The target is a putative secreted salivary protein from Ornithodoros, a genus of soft ticks. Its binding site combines beta strands with neighboring loops, offering aromatic rings, exposed backbone and a pair of leucines near the C terminus.

Target sequence: MKSLLAIVLLIVVCDAYEEPDSYLGRLEECSSGPEHKFDTLVAPACSGEDCFAFPGGYFHLIFSGKNRGEHYTGVSAWAHIQGIDHPEDAFYYSSGCQDDWTSYPCVAKPNENINGRLAIKFPEGFKKGLTRIILQIDGVGCGMMYIRVGSLSLK

The starting design, a 92-residue minibinder: MSIFFPLKSEADEKFKGHKIILPTGPEGNILIILTTAKGKKFIFEVEKDGDRLYAYLVDEDDDEELIASVPAEEDNLEKLIDEVADYVEENL

Computed backbone of the complex, before any changes:
Amino acid sequence: MKSLLAIVLLIVVCDAYEEPDSYLGRLEECSSGPEHKFDTLVAPACSGEDCFAFPGGYFHLIFSGKNRGEHYTGVSAWAHIQGIDHPEDAFYYSSGCQDDWTSYPCVAKPNENINGRLAIKFPEGFKKGLTRIILQIDGVGCGMMYIRVGSLSLK
Amino acid sequence: MSIFFPLKSEADEKFKGHKIILPTGPEGNILIILTTAKGKKFIFEVEKDGDRLYAYLVDEDDDEELIASVPAEEDNLEKLIDEVADYVEENL
Repeated sequence: MKSLLAIVLLIVVCDAYEEPDSYLGRLEECSSGPEHKFDTLVAPACSGEDCFAFPGGYFHLIFSGKNRGEHYTGVSAWAHIQGIDHPEDAFYYSSGCQDDWTSYPCVAKPNENINGRLAIKFPEGFKKGLTRIILQIDGVGCGMMYIRVGSLSLK
Repeated sequence: MSIFFPLKSEADEKFKGHKIILPTGPEGNILIILTTAKGKKFIFEVEKDGDRLYAYLVDEDDDEELIASVPAEEDNLEKLIDEVADYVEENL
């Protein structure tokens, strides 16, 4: 009884702590509070926790959410990107609502559904390794995720 | 519309339950297939160069071995993905 229950609990605990597929990565609550949560956040370069970006390439994000406030809000994207093993490799991303790599409404009404896309351009010299992205889309949501940059090998 | 979307769909179908990702490199889309069969791990990259798609096996040092290529046309996508799947079967 005890050994079977321990085995079952171990398996269940492991399964319960796997990343949910609804994110394509893991999101943590941002300082903006819970009313700024994405409904979906999808990255074509992610499958579960396996996310990848090339130095000099684009990390695309496709998102949906809702203006949960009582007022019209501007919609704008901002991110901070930093290598974990080489924290000197850090940069900020921001974008207008419409350009070659982004598309999202510039303004959202109360309760308006918001769908959009954006892309983070990585510098050509960005060093290989585990990298943290903190993303905020004002009026929609925020989150944090980890990606691997520059190496496809998995150990 | 990019040929990489229907290509990813073919890979998702053939490698159902495995990891298929579509990052964008400096020169365009790259499809990556991460699959495990009988405990052996495979990493494939598919990229477009000119009017052809090339599938490479990627080793632990990120070195590439060409395993298949087809004309970059929708009629050839299933063939390319089938050749990648055949490579896995033939090597375990």

The structures and effects described here all come from computer prediction, and none has been measured in a binding experiment.

At the start, the binder's first strand lies against target Ala45, Cys46, Ser47 and Asp50. The following loop runs past target Phe52, Phe54 and Tyr58, while later strands meet the target's tail from Ser151 to Leu154. Each round applies one or more swaps to the best design so far.

## Round 1: Two strand positions

What does I21L+L34W do?

Prediction: The pair greatly destabilizes the complex, so the starting design stays. Binder Ile21 had rested against target Ala45, Cys46 and Ser47, and binder Leu34 against target Leu154. The variant cannot be placed reliably. Either leucine's different branching or tryptophan's bulk could spoil the fit.

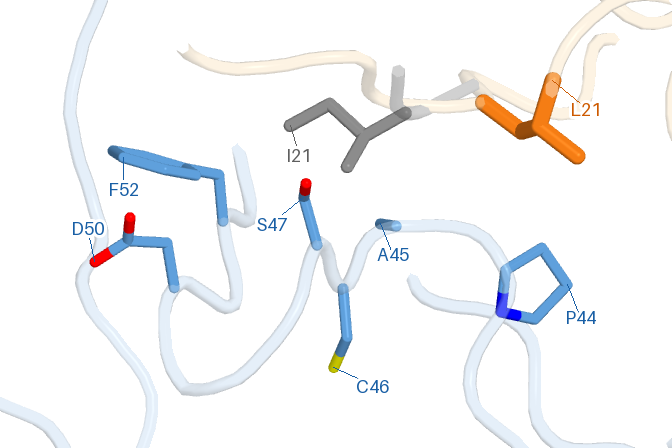
The I21L swap, with the old side chain in gray, the new one in orange and target residues, including Ala45, Cys46 and Ser47, in blue. The close-ups each come from a single predicted structure, whose polar contacts are dashed; only those that persist from model to model count as bonds in the text.

## Round 2: One carbon fewer

How does I20V, in the first strand, fare?

Prediction: It stabilizes the complex and is carried forward. Binder residue 20 only grazes target Ser47, whether it is isoleucine or valine, so the contacts do not explain the gain.

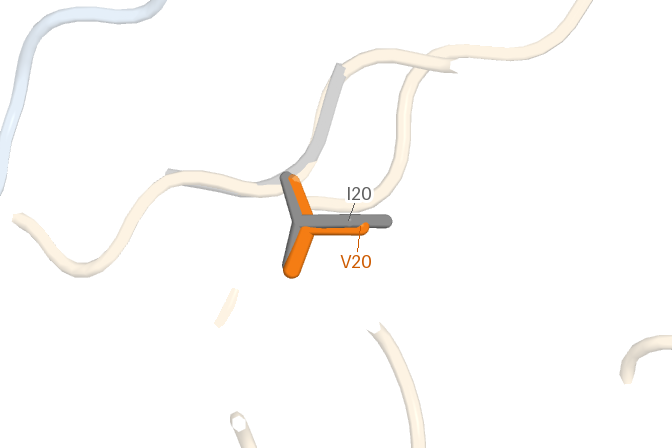
The I20V swap, with the old binder laid onto the new pose and no target residue near enough to draw.

## Round 3: Arginine and methionine

What happens with A11R+T24M?

Prediction: The complex is strongly destabilized, and both swaps are dropped. Binder Ala11, in the first helix, had no consistent contact with the target. Binder Thr24, however, lay against target Tyr58, shared a backbone hydrogen bond with it and made another hydrogen bond to target His60. No dependable pose emerges. Losing threonine's hydroxyl is a plausible cause, though the arginine may contribute.

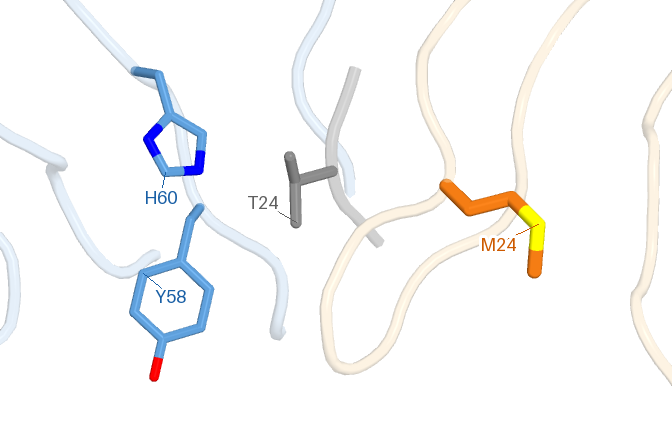
T24M laid onto the earlier pose, beside target Tyr58 and His60.

## Round 4: A hydroxyl in the third strand

What is the effect of I43T?

Prediction: This swap destabilizes the complex, so Ile43 stays. The binder's isoleucine sat against target Leu152, which threonine hardly reaches. Both side chains branch at the beta carbon and suit a strand, so the likely cost is the smaller nonpolar surface offered to the leucine.

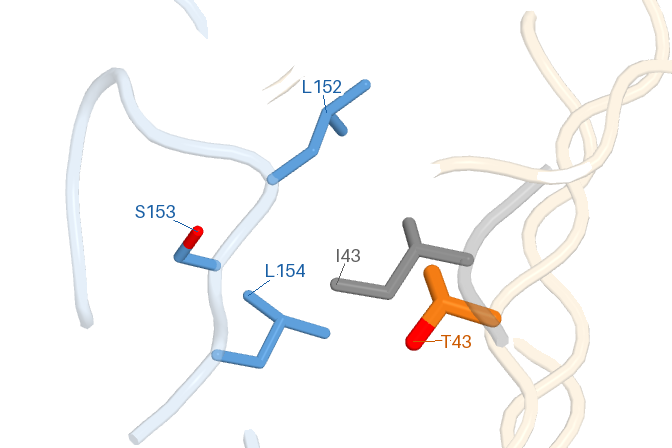
I43T beside target Leu152, Ser153 and Leu154.

## Round 5: An indole in the loop

How does the complex respond to P23W?

Prediction: It is greatly destabilized, and proline is retained. Binder Pro23 nestled against target Phe52 and Phe54, whereas the tryptophan variant has no convincing placement. Proline restricts the backbone and presents a compact ring that sits well on aromatic faces. Tryptophan probably gives up both advantages.

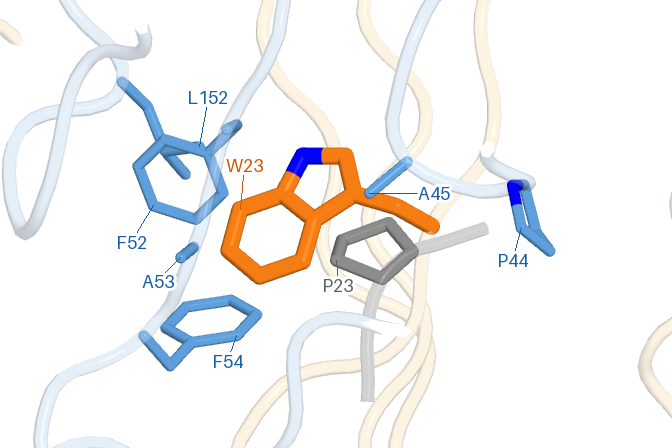
P23W laid onto the earlier pose, near target Phe52 and Phe54.

## Round 6: Three loop positions

What comes of L22M+G25V+P26N?

Prediction: The trio severely destabilizes the complex and is set aside. Binder Leu22 had a backbone hydrogen bond with target Pro44, binder Gly25 skimmed target Phe54 and Gly57, and binder Pro26 leaned on target Gly56. The new arrangement is uncertain. Glycine and proline have unusual backbone preferences, so replacing both may reshape the loop, but no single swap can be blamed.

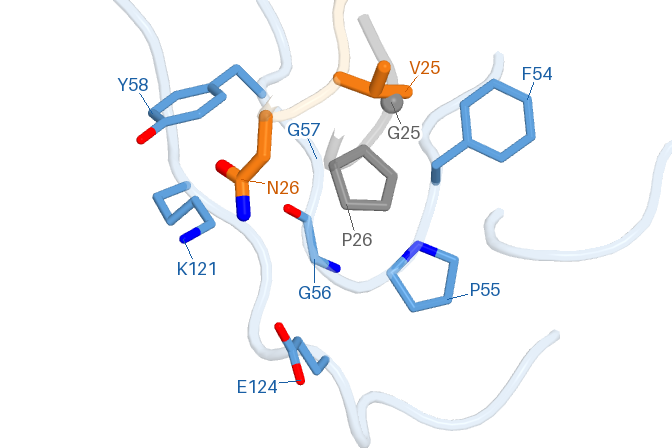
P26N and G25V laid onto the earlier pose, near target Phe54, Gly56 and Gly57.

## Round 7: The first helix

Where does F4I+E10F lead?

Prediction: Together they stabilize the complex, and both join I20V in the best design so far. Binder Phe4 had no lasting target contact, but Ile4 meets target Pro44 and His60. Binder position 10 has no steady partner before or after.

The pose also shifts, bringing binder Phe5 against target Pro44, His60 and Leu61, while binder Ile30 and Ile32 leave target Phe54 and Leu152, respectively. The new helix contacts may outweigh those losses, although either swap could drive the shift.

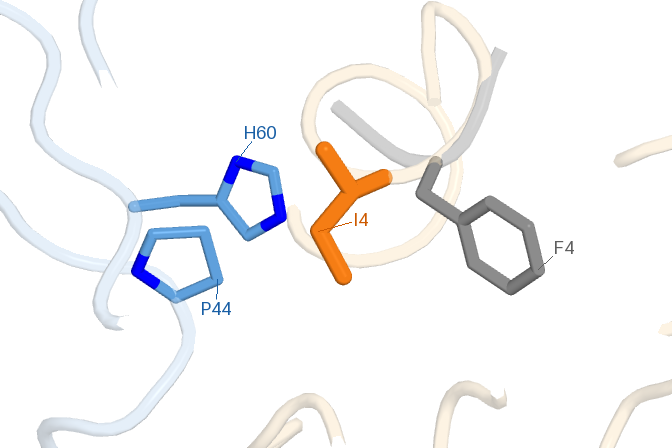
F4I beside target Pro44 and His60, with the old binder laid onto the new pose.

## Round 8: A charge and an isomer

Does I3E+L22I change the picture?

Prediction: Stability is essentially unchanged, and the pair is not adopted. Binder position 3 makes no regular target contact with either side chain. In the binder's loop, Ile22 lies against target Pro44 and keeps the backbone hydrogen bond, just as leucine did. A bond between main-chain atoms can plausibly tolerate such a similar side chain.

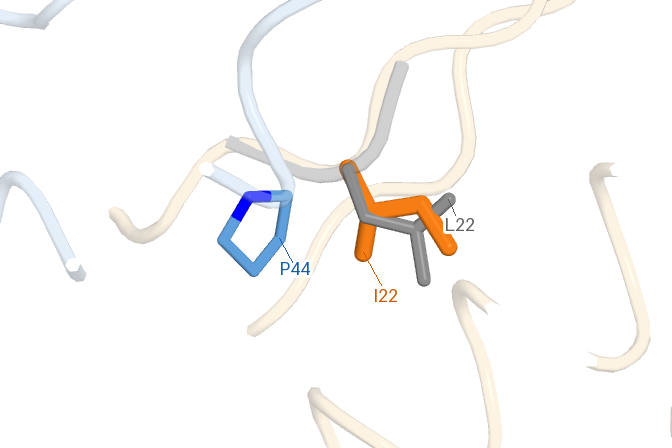
L22I next to target Pro44.

## Round 9: Two separate loops

What does G28V+E60W bring?

Prediction: It sharply destabilizes the complex, and neither swap is kept. Binder Gly28 had brushed target Tyr58, and binder Glu60 had rested on target Leu154. Both replacements add bulk that might distort a turn or crowd the target, but the variant's pose is too uncertain to tell.

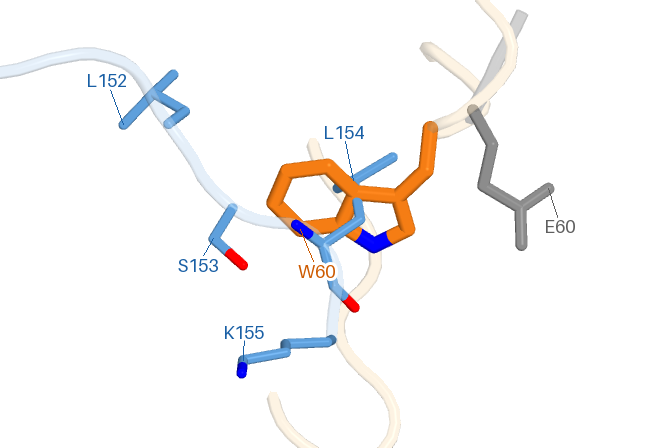
E60W laid onto the earlier pose, beside target Leu152 through Lys155.

## Round 10: Loop, strand and helix

How does H18Y+I33V+E78Q compare?

Prediction: The combination stabilizes the complex, and all three swaps are carried forward. Binder Tyr18 lightly touches target Ser47, where histidine had no steady contact, while binder Lys19 loses its contact with that serine. Binder Val33 only grazes target Leu152, which isoleucine met more fully. Position 78, in the binder's second helix, has no regular target partner in either form. These small changes leave the gain unexplained.

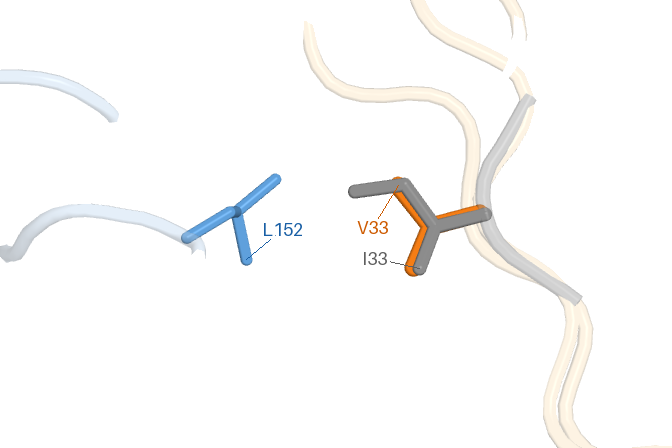
I33V next to target Leu152.

## Round 11: Positions 8, 20 and 26

What follows from K8Y+V20N+P26V?

Prediction: The complex is greatly destabilized, so the round 10 design stays. Binder Lys8 had touched target Pro44 and hydrogen bonded to the backbone of target Cys46. Binder Val20 made only glancing contacts nearby, while binder Pro26 met target Gly56 and formed a hydrogen bond from its backbone to target Lys121. With no trustworthy new pose, a lost lysine bond, a less favorable strand residue and a looser loop all remain possible causes.

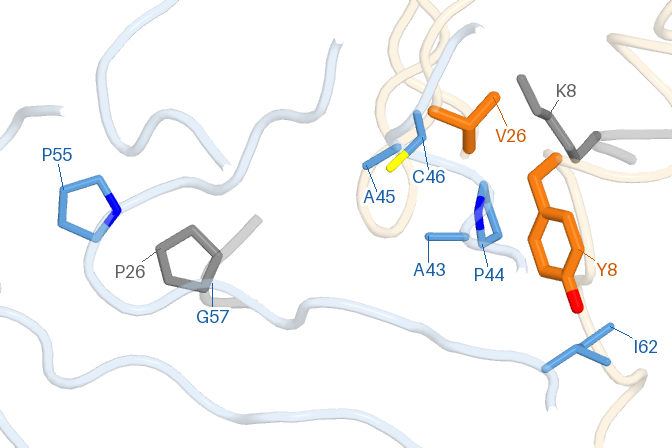
P26V and K8Y laid onto the earlier pose, near target Pro44, Cys46, Pro55 and Gly57.

## Round 12: Small side chains

How does L22A+T24S+G25A turn out?

Prediction: It destabilizes the complex and is not kept. Binder Ala22 and Ser24 preserve the backbone hydrogen bonds to target Pro44 and Tyr58, and binder Ala25 keeps glycine's light contacts. Binder Pro26 even gains contact with target Phe54 and Gly57. Serine, however, loses both the packing and the hydrogen bond that threonine made with target His60. Threonine's methyl group may help orient its hydroxyl, though this round does not isolate that effect.

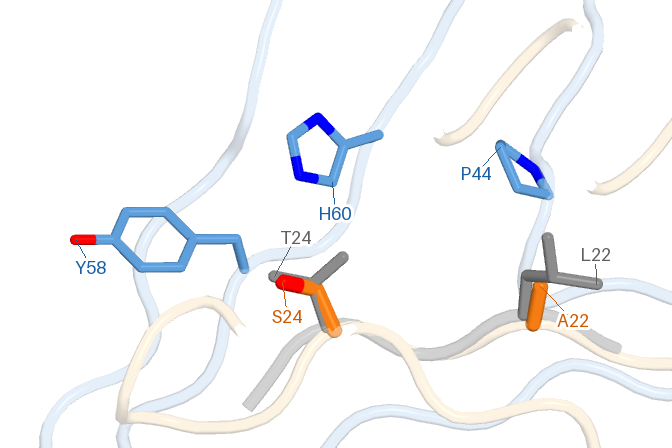
T24S and L22A with target Pro44, Tyr58 and His60.

## Round 13: Methionine in the loop

What does P23M do on its own?

Prediction: It strongly destabilizes the complex, and Pro23 stays. Binder Met23 still meets target Phe52 and Phe54 and also reaches Ala45 and Leu152. Binder Leu22 adds a backbone hydrogen bond to target Ala45, binder Thr24 reaches target Trp101, and binder Lys19 trades packing against target Asp50 for Ser47. The extra contacts do not account for the decline. As with tryptophan, the missing ingredient may be proline's compact, rigid shape.

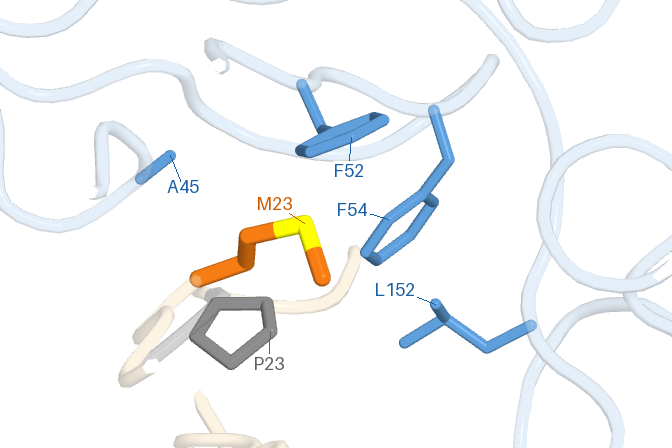
P23M among target Ala45, Phe52, Phe54 and Leu152.

## Round 14: Three polar replacements

What is the result of M1S+T24R+F42N?

Prediction: The set heavily destabilizes the complex and is discarded. Binder Met1 had no persistent target contact, and binder Phe42 only skimmed target Leu154. The variant finds no reliable pose. Arginine may be too long for threonine's place beside target Tyr58 and His60, or asparagine may unsettle the binder's third strand.

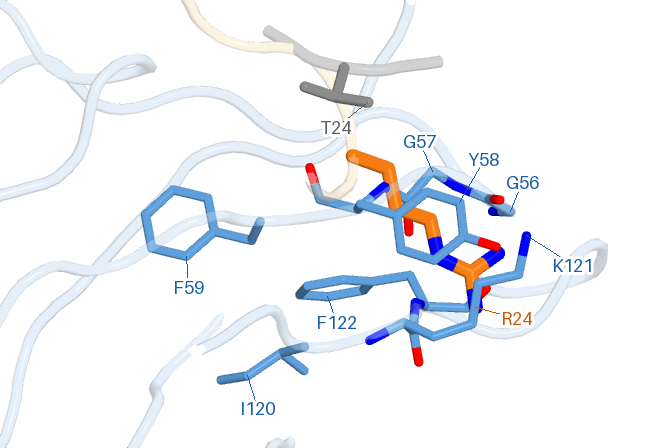
T24R laid onto the earlier pose, near target Gly57, Tyr58 and Lys121.

## Round 15: Two lysines

How does the loop take L22K+G25K?

Prediction: The complex is severely destabilized, and neither lysine is retained. Binder Leu22 had lain against target Pro44, and binder Gly25 had passed close to target Phe54, Gly57 and Tyr58. Long, charged side chains may be hard to accommodate here, but without a credible pose the cause stays open.

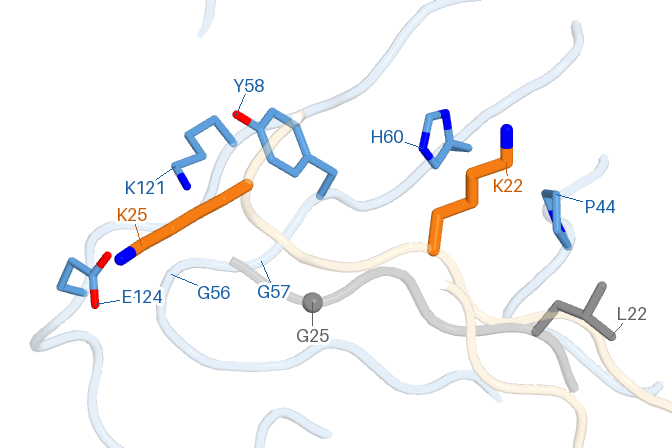
L22K and G25K laid onto the earlier pose, near target Pro44, Gly57, Tyr58 and Lys121.

## Round 16: Adjacent loop positions

What happens when the swaps are P23W+T24Q?

Prediction: They greatly destabilize the complex, leaving the best design so far unchanged. Binder Trp23 meets target Phe54, Gly57 and Leu152 but lacks proline's contact with Phe52, and binder Leu31 loses target Phe54. Binder Gln24 keeps the hydrogen bonds to target Tyr58 and His60 and also reaches Trp101. Since P23W alone fared badly in an earlier design, it is the likelier cause, though glutamine's own effect is unknown.

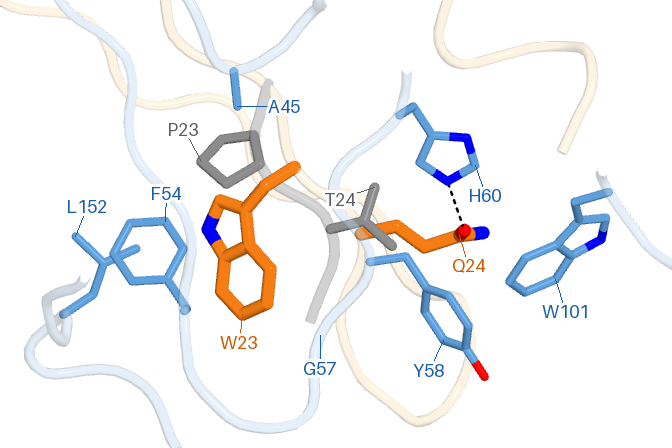
T24Q and P23W with target Phe54, Tyr58, His60, Trp101 and Leu152.

## What the predictions favor

The best design overall comes from round 10 and carries F4I+E10F+H18Y+I20V+I33V+E78Q. Together these swaps are predicted to stabilize the complex greatly relative to the start, and the interface is modelled with confidence.

Final sequence: MSIIFPLKSFADEKFKGYKVILPTGPEGNILIVLTTAKGKKFIFEVEKDGDRLYAYLVDEDDDEELIASVPAEEDNLQKLIDEVADYVEENL

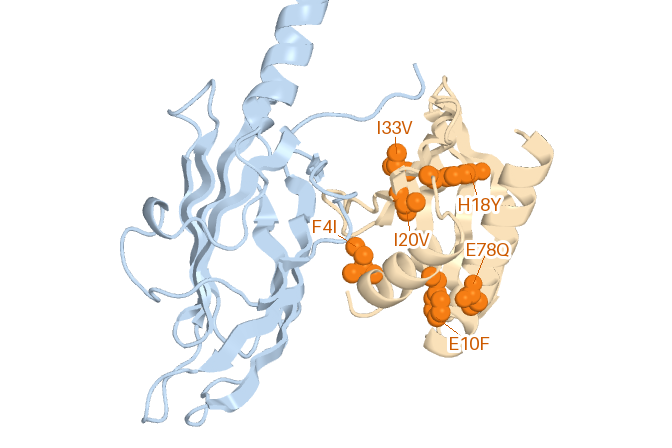
The whole final complex, with the target in pale blue, the binder in pale orange and side chains that differ from the start as orange spheres.

At the center of the interface, the predictions favor a binder loop whose backbone hydrogen bonds to target Pro44 and Tyr58. Binder position 23 prefers proline against target Phe52 and Phe54, the preference best supported by single swaps. Binder Thr24 offers a small, branched, polar side chain to target His60, followed by Gly25 and Pro26. Every variant altering those three ranked lower, though always with other swaps present. Leucine or isoleucine appears acceptable at binder position 22.

Around that loop, the favored design sets nonpolar Ile4 and Phe5 against target Pro44 and His60, and Ile21 along target Ala45 to Ser47. Binder Lys8 hydrogen bonds to the backbone of target Cys46, and binder Lys19 forms a salt bridge with target Asp50. At binder position 43, nonpolar isoleucine is preferred to threonine beside the target's terminal leucines.

The predictions argue against filling the central loop with large or charged side chains, or giving up its proline at position 23, even when the replacement touches more of the target.